The target is a (2Fe-2S) ferredoxin domain-containing protein from Bacteroidota, possibly just one domain of it: MNIKVCVGSSCHLKGSYDVIEVFKEILKKYDVEDLVDLQASFCLGFCSQGVTVKADDLDEPTVKQIGKDELFIHNVNKDNAEELFAKEIYPLLNLK

The starting binder is a nanobody (VHH): QVQLQESGGGLVQAGGSLRLSCAKSGRRPPPLNMGWFRQAPGKEREFVAAIRLIDGSTNYADSVKGRFTILRDKGMNTAYLQMNSLEPEDTAVYYCAASRNYEAGEEEFNFWGQGTQVTVSS

Computed backbone of the complex, before any changes:
Amino acid sequence: MNIKVCVGSSCHLKGSYDVIEVFKEILKKYDVEDLVDLQASFCLGFCSQGVTVKADDLDEPTVKQIGKDELFIHNVNKDNAEELFAKEIYPLLNLK
Amino acid sequence: QVQLQESGGGLVQAGGSLRLSCAKSGRRPPPLNMGWFRQAPGKEREFVAAIRLIDGSTNYADSVKGRFTILRDKGMNTAYLQMNSLEPEDTAVYYCAASRNYEAGEEEFNFWGQGTQVTVSS
């Protein structure tokens, strides 16, 4: 699985790096660093919606179950990142 | 999947204290919630306590509130139940339980240990 944090050139750039650092800590806490490749990526058109996080490279059983091969999460910040990860991303790792 | 092993049960006098431990093993990912249930002879299994491993928030049955404390280790692998001021009515088999669901009410616990006997003598 890939987790991509949008680092767009707009007003959210500093917030994006805070989210990347928080995700590094989350992946260690949940013992999933070896299952997840954390990356920075550009996500055009999301400047006004806060930091966007994308999960992709999902396994085939997960894609079939949820009916899509990628997931977008908007308005991510250091204060909500762990709850959004546990709610939206972590179950995708558990479906195996 | 998540595998759970209880320890710390035994015989204790009324008014005494006992600490139960529950260790998670097996394949990851770790659970998001851990808890304790108990079953006395001839009774239905009842909820005792639960903890969210994300933020450490706790929930207790009214019958144990103020006497029992659920704790977690700094990782996501171990929960403890500190039982103080034990009464004969606390005599039961105590089960550790876990959930991988983000939201877990009492009915959402899907992984269970084998149970450990706690006996409180008068």

Numbering runs sequentially along each chain, without an antibody scheme. The target site comprises helical residues K28, K29, Y30, V32, D34, L35, E82, E83, A86, K87, Y90 and P91, plus loop residues D31, L93 and L95. Every structure and every effect on binding here is computed rather than measured.

Each round makes replacements in the current lead, initially the starting nanobody, which has no reliably modelled position on the target.

Q: Would passing over I54→L with R100→P in round 1 mean missing a better binder?

A: No, predicted binding declines. These CDR2 and CDR3 replacements leave the binder's position uncertain, so contacts cannot explain the result.

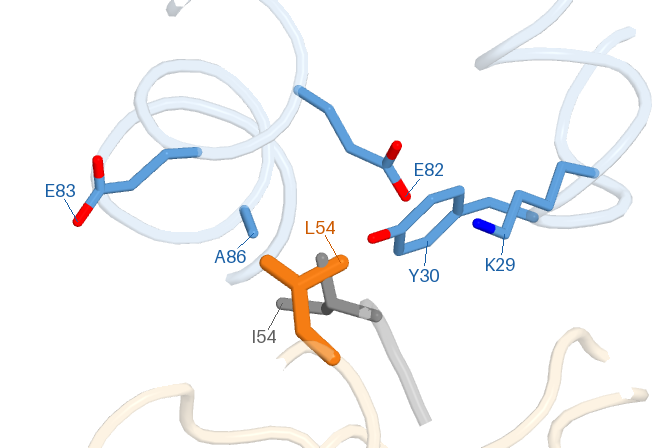
I54→L near target K29, Y30, E82, E83 and A86, with old side chains gray, new ones orange and target residues blue. These views use one predicted model apiece and draw its polar contacts as dashes; the description keeps to bonds found in a majority of the models.

Q: What happens when the binder carries L32→T and Y102→Q in round 2?

A: Predicted binding deteriorates. Hydrophobic bulk in CDR1 and CDR3 gives way to smaller polar groups, with no dependable contacts to compare.

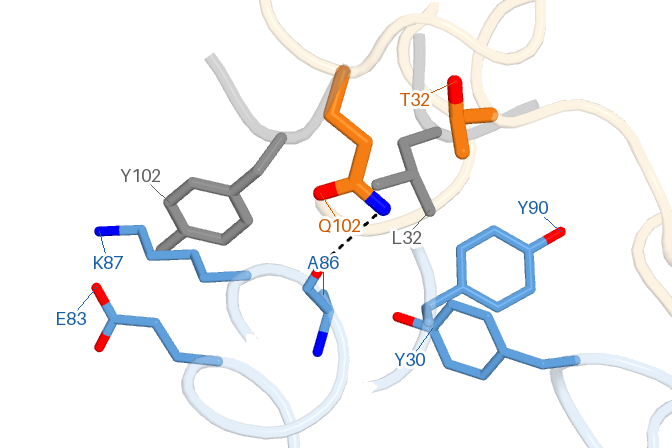
L32→T and Y102→Q with target Y30, E83, A86, K87 and Y90.

Q: Suppose round 3 introduces Y102→R. What follows?

A: Binding is expected to weaken. A positive charge replaces the CDR3 ring, and placement stays unresolved.

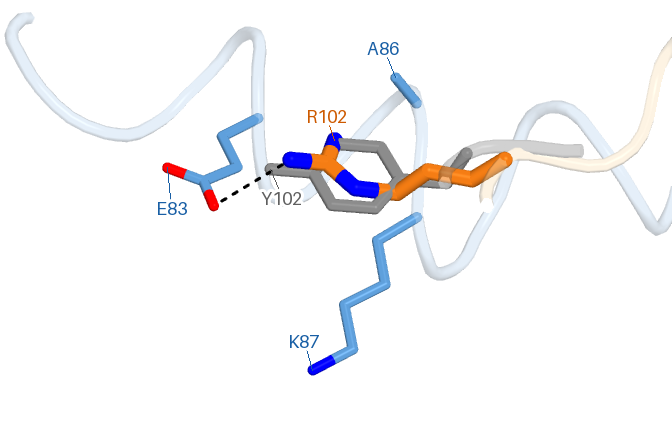
Y102→R with target E83, A86 and K87.

Q: Would round 4's variant, R28→N with P31→N, outcompete the current lead?

A: No, it is predicted to lose. CDR1 sheds a charge and a rigid proline without settling on the target.

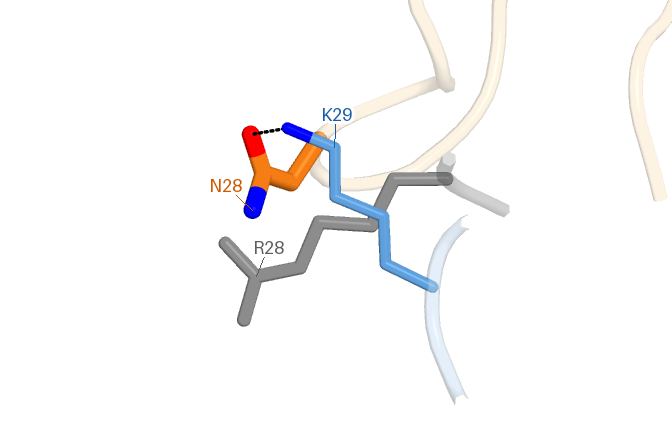
R28→N near target K29, with the old binder superimposed on the new pose.

Q: Would skipping R52→K with Y102→F in round 5 cost us a better binder?

A: No, computed binding declines. CDR2 keeps its charge and CDR3 its ring, but no clear interface emerges.

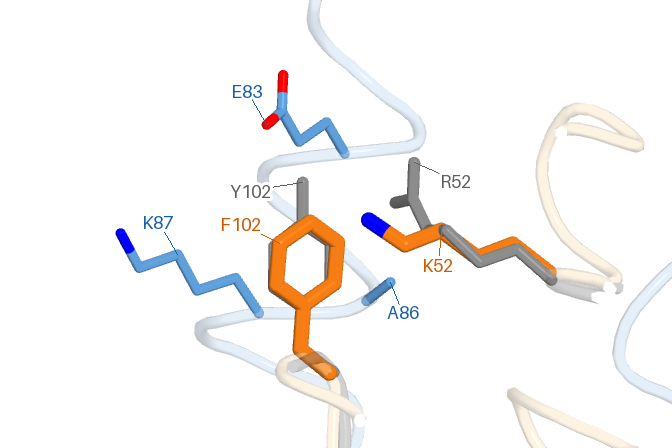
R52→K and Y102→F with target E83, A86 and K87.

Q: What does R52→M do in round 6?

A: Modelled binding deteriorates. This removes a CDR2 charge, though no trustworthy contacts show why that matters.

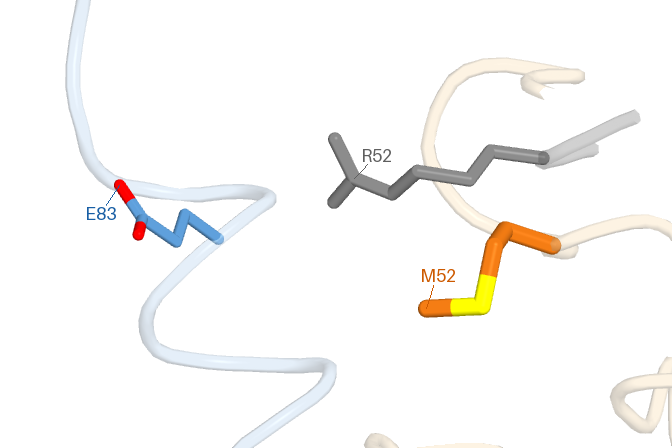
R52→M near target E83.

Q: Suppose round 7 brings in Y102→E. How does binding respond?

A: It is predicted to weaken. An acid fares poorly here, as a base did, and the binder remains unplaced.

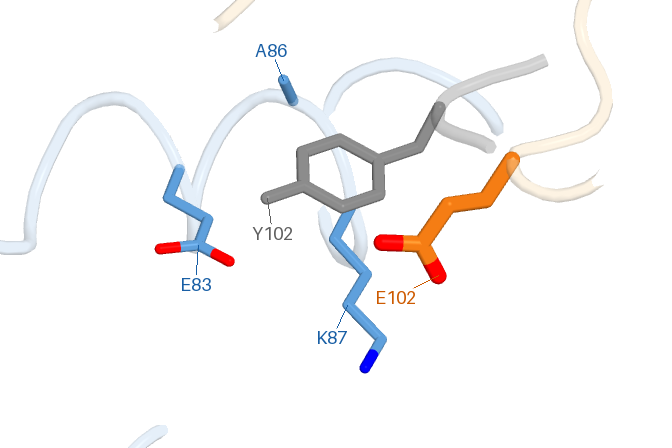
Y102→E with target E83, A86 and K87.

Q: Would R28→G with R100→Q beat the current lead in round 8?

A: No, it is expected to lose. CDR1 and CDR3 each give up a positive charge, and the pose remains ambiguous.

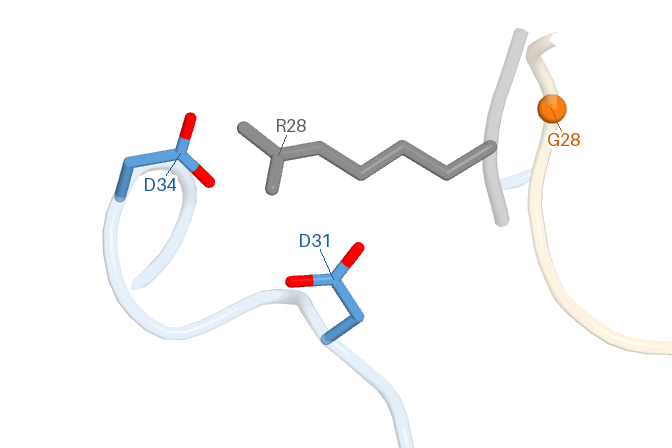
R28→G with target D31 and D34.

Q: Would leaving out round 9's R100→D with Y102→R mean overlooking a better binder?

A: No, predicted binding declines. Rearranging CDR3's charges yields no interpretable interface, and the starting nanobody remains the current lead.

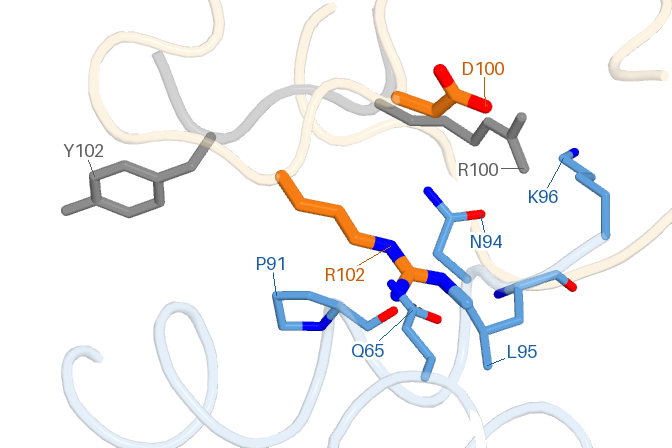
R100→D and Y102→R near target P91, N94, L95 and K96, with the old binder superimposed on the new pose.

Q: What happens with R28→F and P30→Y in round 10?

A: Predicted binding improves greatly, and both replacements carry forward. CDR1 now has a defined position. Binder Y30 rests against target K29 and Y30, hydrogen-bonds to K29, and uses its backbone to hydrogen-bond to target Y90. Tyrosine offers a broad ring and a backbone NH that proline lacks, which may help anchor the loop. Binder F28 makes no lasting contact, but the paired replacements cannot be credited separately.

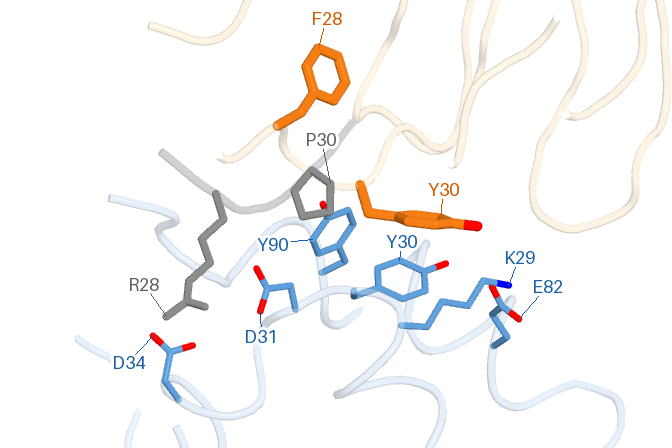
R28→F and P30→Y with target K29, Y30, D31, D34, E82 and Y90.

Q: Suppose round 11 adds S57→R. What becomes of binding?

A: It is expected to improve, giving a new current lead. Neither side chain at this CDR2 position consistently touches the target. Binder R27 even loses its hydrogen bond to target D31's backbone and its salt bridge with D34, so the contacts leave the gain unexplained.

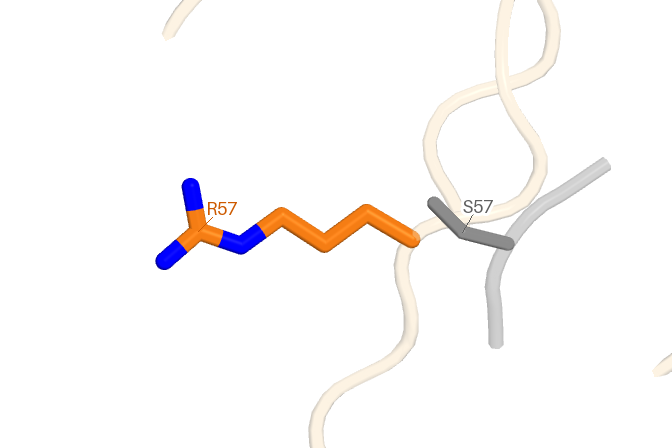
S57→R, with no target residue close enough to draw.

Q: Would the Y30→W variant outcompete the current lead in round 12?

A: No, it is predicted to lose badly. The binder's tyrosine lay against target K29 and Y30, with a backbone hydrogen bond to Y90. With tryptophan the whole pose becomes uncertain, so no particular contact can be blamed. Tyrosine stays.

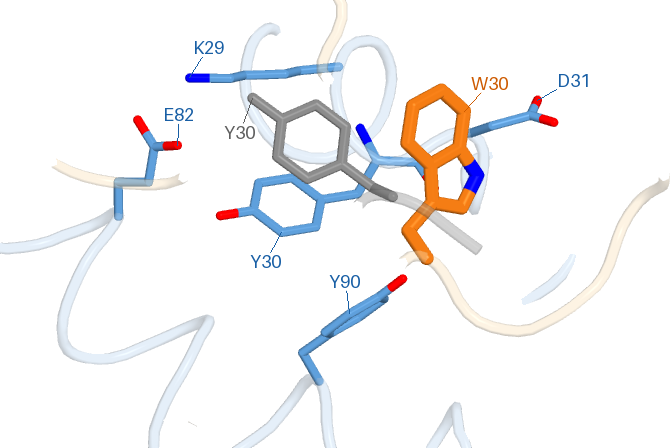
Y30→W with target K29, Y30, D31, E82 and Y90.

Q: Would passing over F28→R with I54→L in round 13 mean missing a better binder?

A: Yes, predicted binding improves, and both are kept. Where phenylalanine had no stable partner, the restored binder R28 forms salt bridges with target D31 and D34, lies against D31 and hydrogen-bonds to its backbone. Binder L54 leans on target E82, just as isoleucine did. Charge pairing is a plausible explanation, though leucine may contribute too.

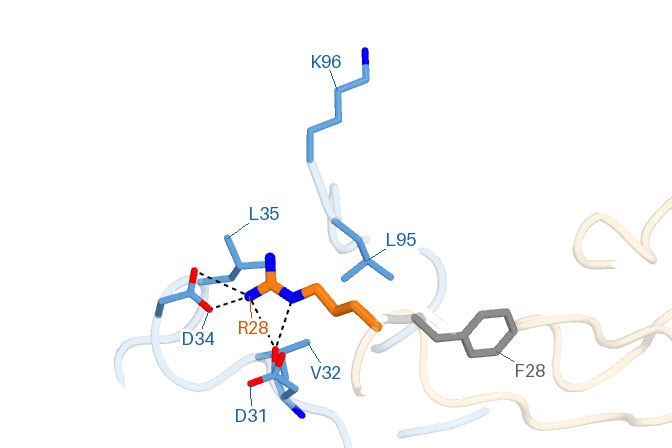
F28→R with target D31, V32, D34, L35, L95 and K96.

Q: What happens when the binder carries P31→F in round 14?

A: Computed binding improves, and this becomes the current lead. Neither residue at this CDR1 position holds a target contact. Elsewhere, binder D55 no longer sits close to target E83. Relief of that repulsion between acids may be an indirect benefit of reshaping the loop.

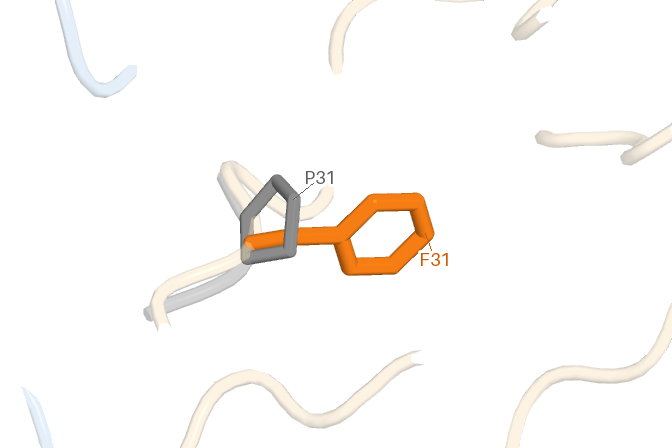
P31→F, with no target residue near enough to appear.

Q: Suppose round 15 introduces Y30→I and L32→F. What follows?

A: Binding is predicted to weaken sharply, so neither is kept. Binder I30 retains target Y30 and the backbone hydrogen bond, but trades packing against K29 for Y90. Binder F32 touches target Y30, A86 and Y90, as leucine did. Binder R27 loses its hydrogen bond to target K28's backbone, while binder R100 loses both its packing against target Y90 and its bond to that residue's backbone. The altered shapes may displace these arginines, but either replacement could be responsible.

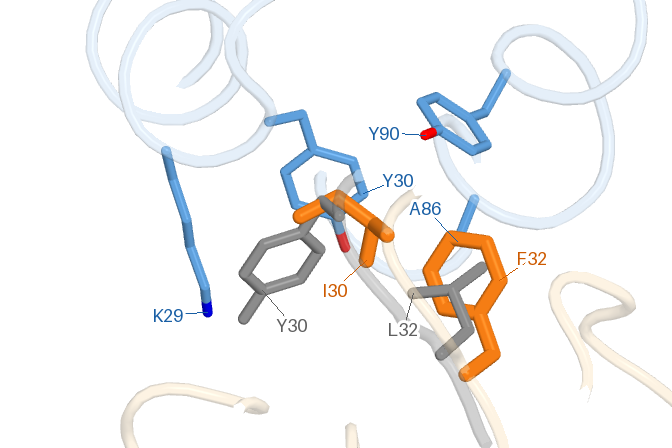
Y30→I and L32→F with target K29, Y30, A86 and Y90.

Q: Would Y30→W beat the current lead as it stands in round 16?

A: No, they are predicted to be evenly matched, and tyrosine stays. Tryptophan reproduces its packing against target K29 and Y30 and its backbone hydrogen bond to Y90. The binder has gained R28, F31 and L54 since round 12, and this better-supported interface may tolerate the larger ring.

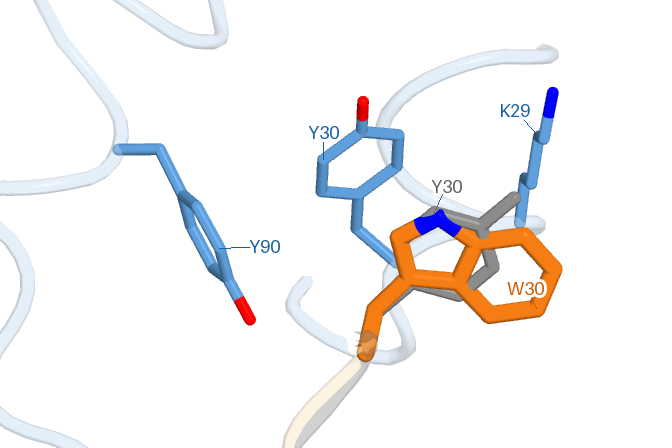
Y30→W with target K29, Y30 and Y90.

Q: Would skipping Y30→R with L32→E in round 17 cost us a better binder?

A: No, predicted binding falls steeply, and both are discarded. Binder R30 preserves tyrosine's contacts but brings a positive charge beside target K29. Binder E32 touches and hydrogen-bonds to target Y30, yet loses leucine's packing against A86 and Y90. Binder R27's salt bridge with target D31 also disappears. Repulsion and poorer hydrophobic coverage could both contribute.

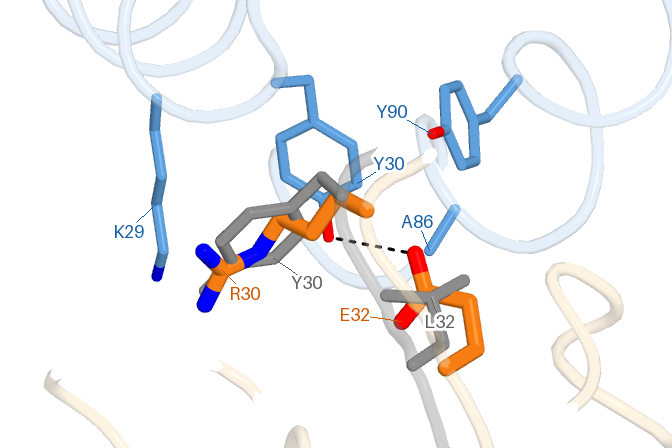
Y30→R and L32→E with target K29, Y30, A86 and Y90.

Q: What does P29→L do in round 18?

A: Modelled binding deteriorates greatly, so proline stays. It only grazes target Y90 and L95, whereas leucine settles against L95. However, binder R27 loses its bond to target K28's backbone and its packing against D31, and binder R28 loses its bond to D31's backbone. Proline's rigidity may hold both CDR1 arginines in place.

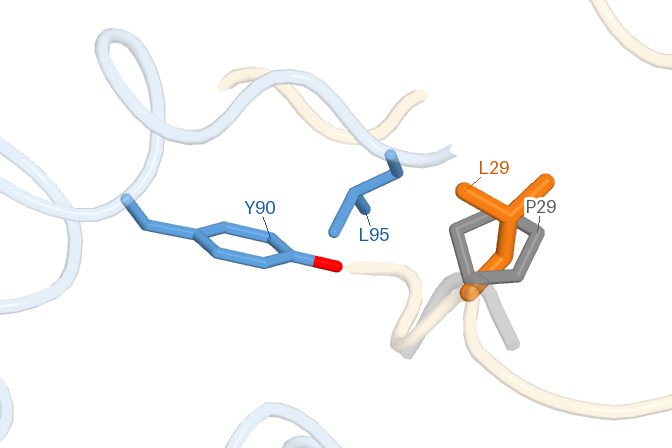
P29→L with target Y90 and L95.

The overall best design comes from round 14 and carries P30→Y, P31→F, I54→L and S57→R. It has a confidently modelled interface and is predicted to bind far better than the start.

Its sequence is: QVQLQESGGGLVQAGGSLRLSCAKSGRRPYFLNMGWFRQAPGKEREFVAAIRLLDGRTNYADSVKGRFTILRDKGMNTAYLQMNSLEPEDTAVYYCAASRNYEAGEEEFNFWGQGTQVTVSS

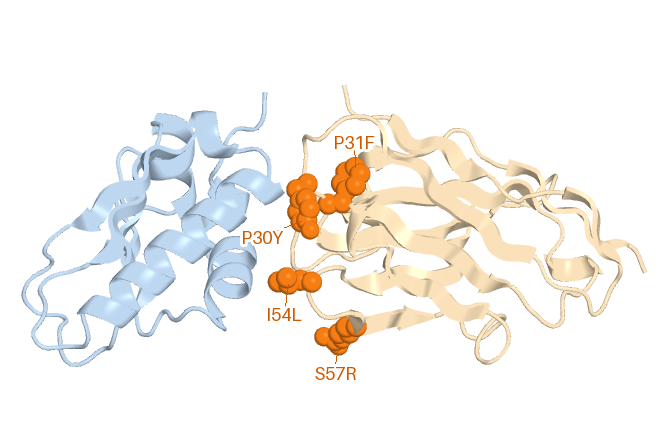
The final complex, with the target pale blue, the binder pale orange and side chains that differ from the start as orange spheres.

For this target, the predictions favor a CDR1 that combines positive charge with hydrophobic packing. Binder R27 pairs with target D31, and binder R28 with D31 and D34, apparently supported by proline at binder position 29. Binder position 30 suits an aromatic ring against target K29 and Y30, with tyrosine more dependable than tryptophan. Binder L32 covers target Y30, A86 and Y90.

The other loops complete the modelled interface. Binder L54 rests against target E82 and E83. Binder R100 lies along target Y90 and L95 and hydrogen-bonds to the backbones of Y90 and L93. Binder Y102 hydrogen-bonds to target E83 and packs against E83, A86 and K87. Binder F31 and R57 are also favored, despite lacking steady contacts.

The predictions argue against replacing binder P29 with leucine or disturbing the arginines' hydrogen bonds. More tentatively, they disfavor positive charge beside target K29, an acid at binder position 32, and acids crowding target E83.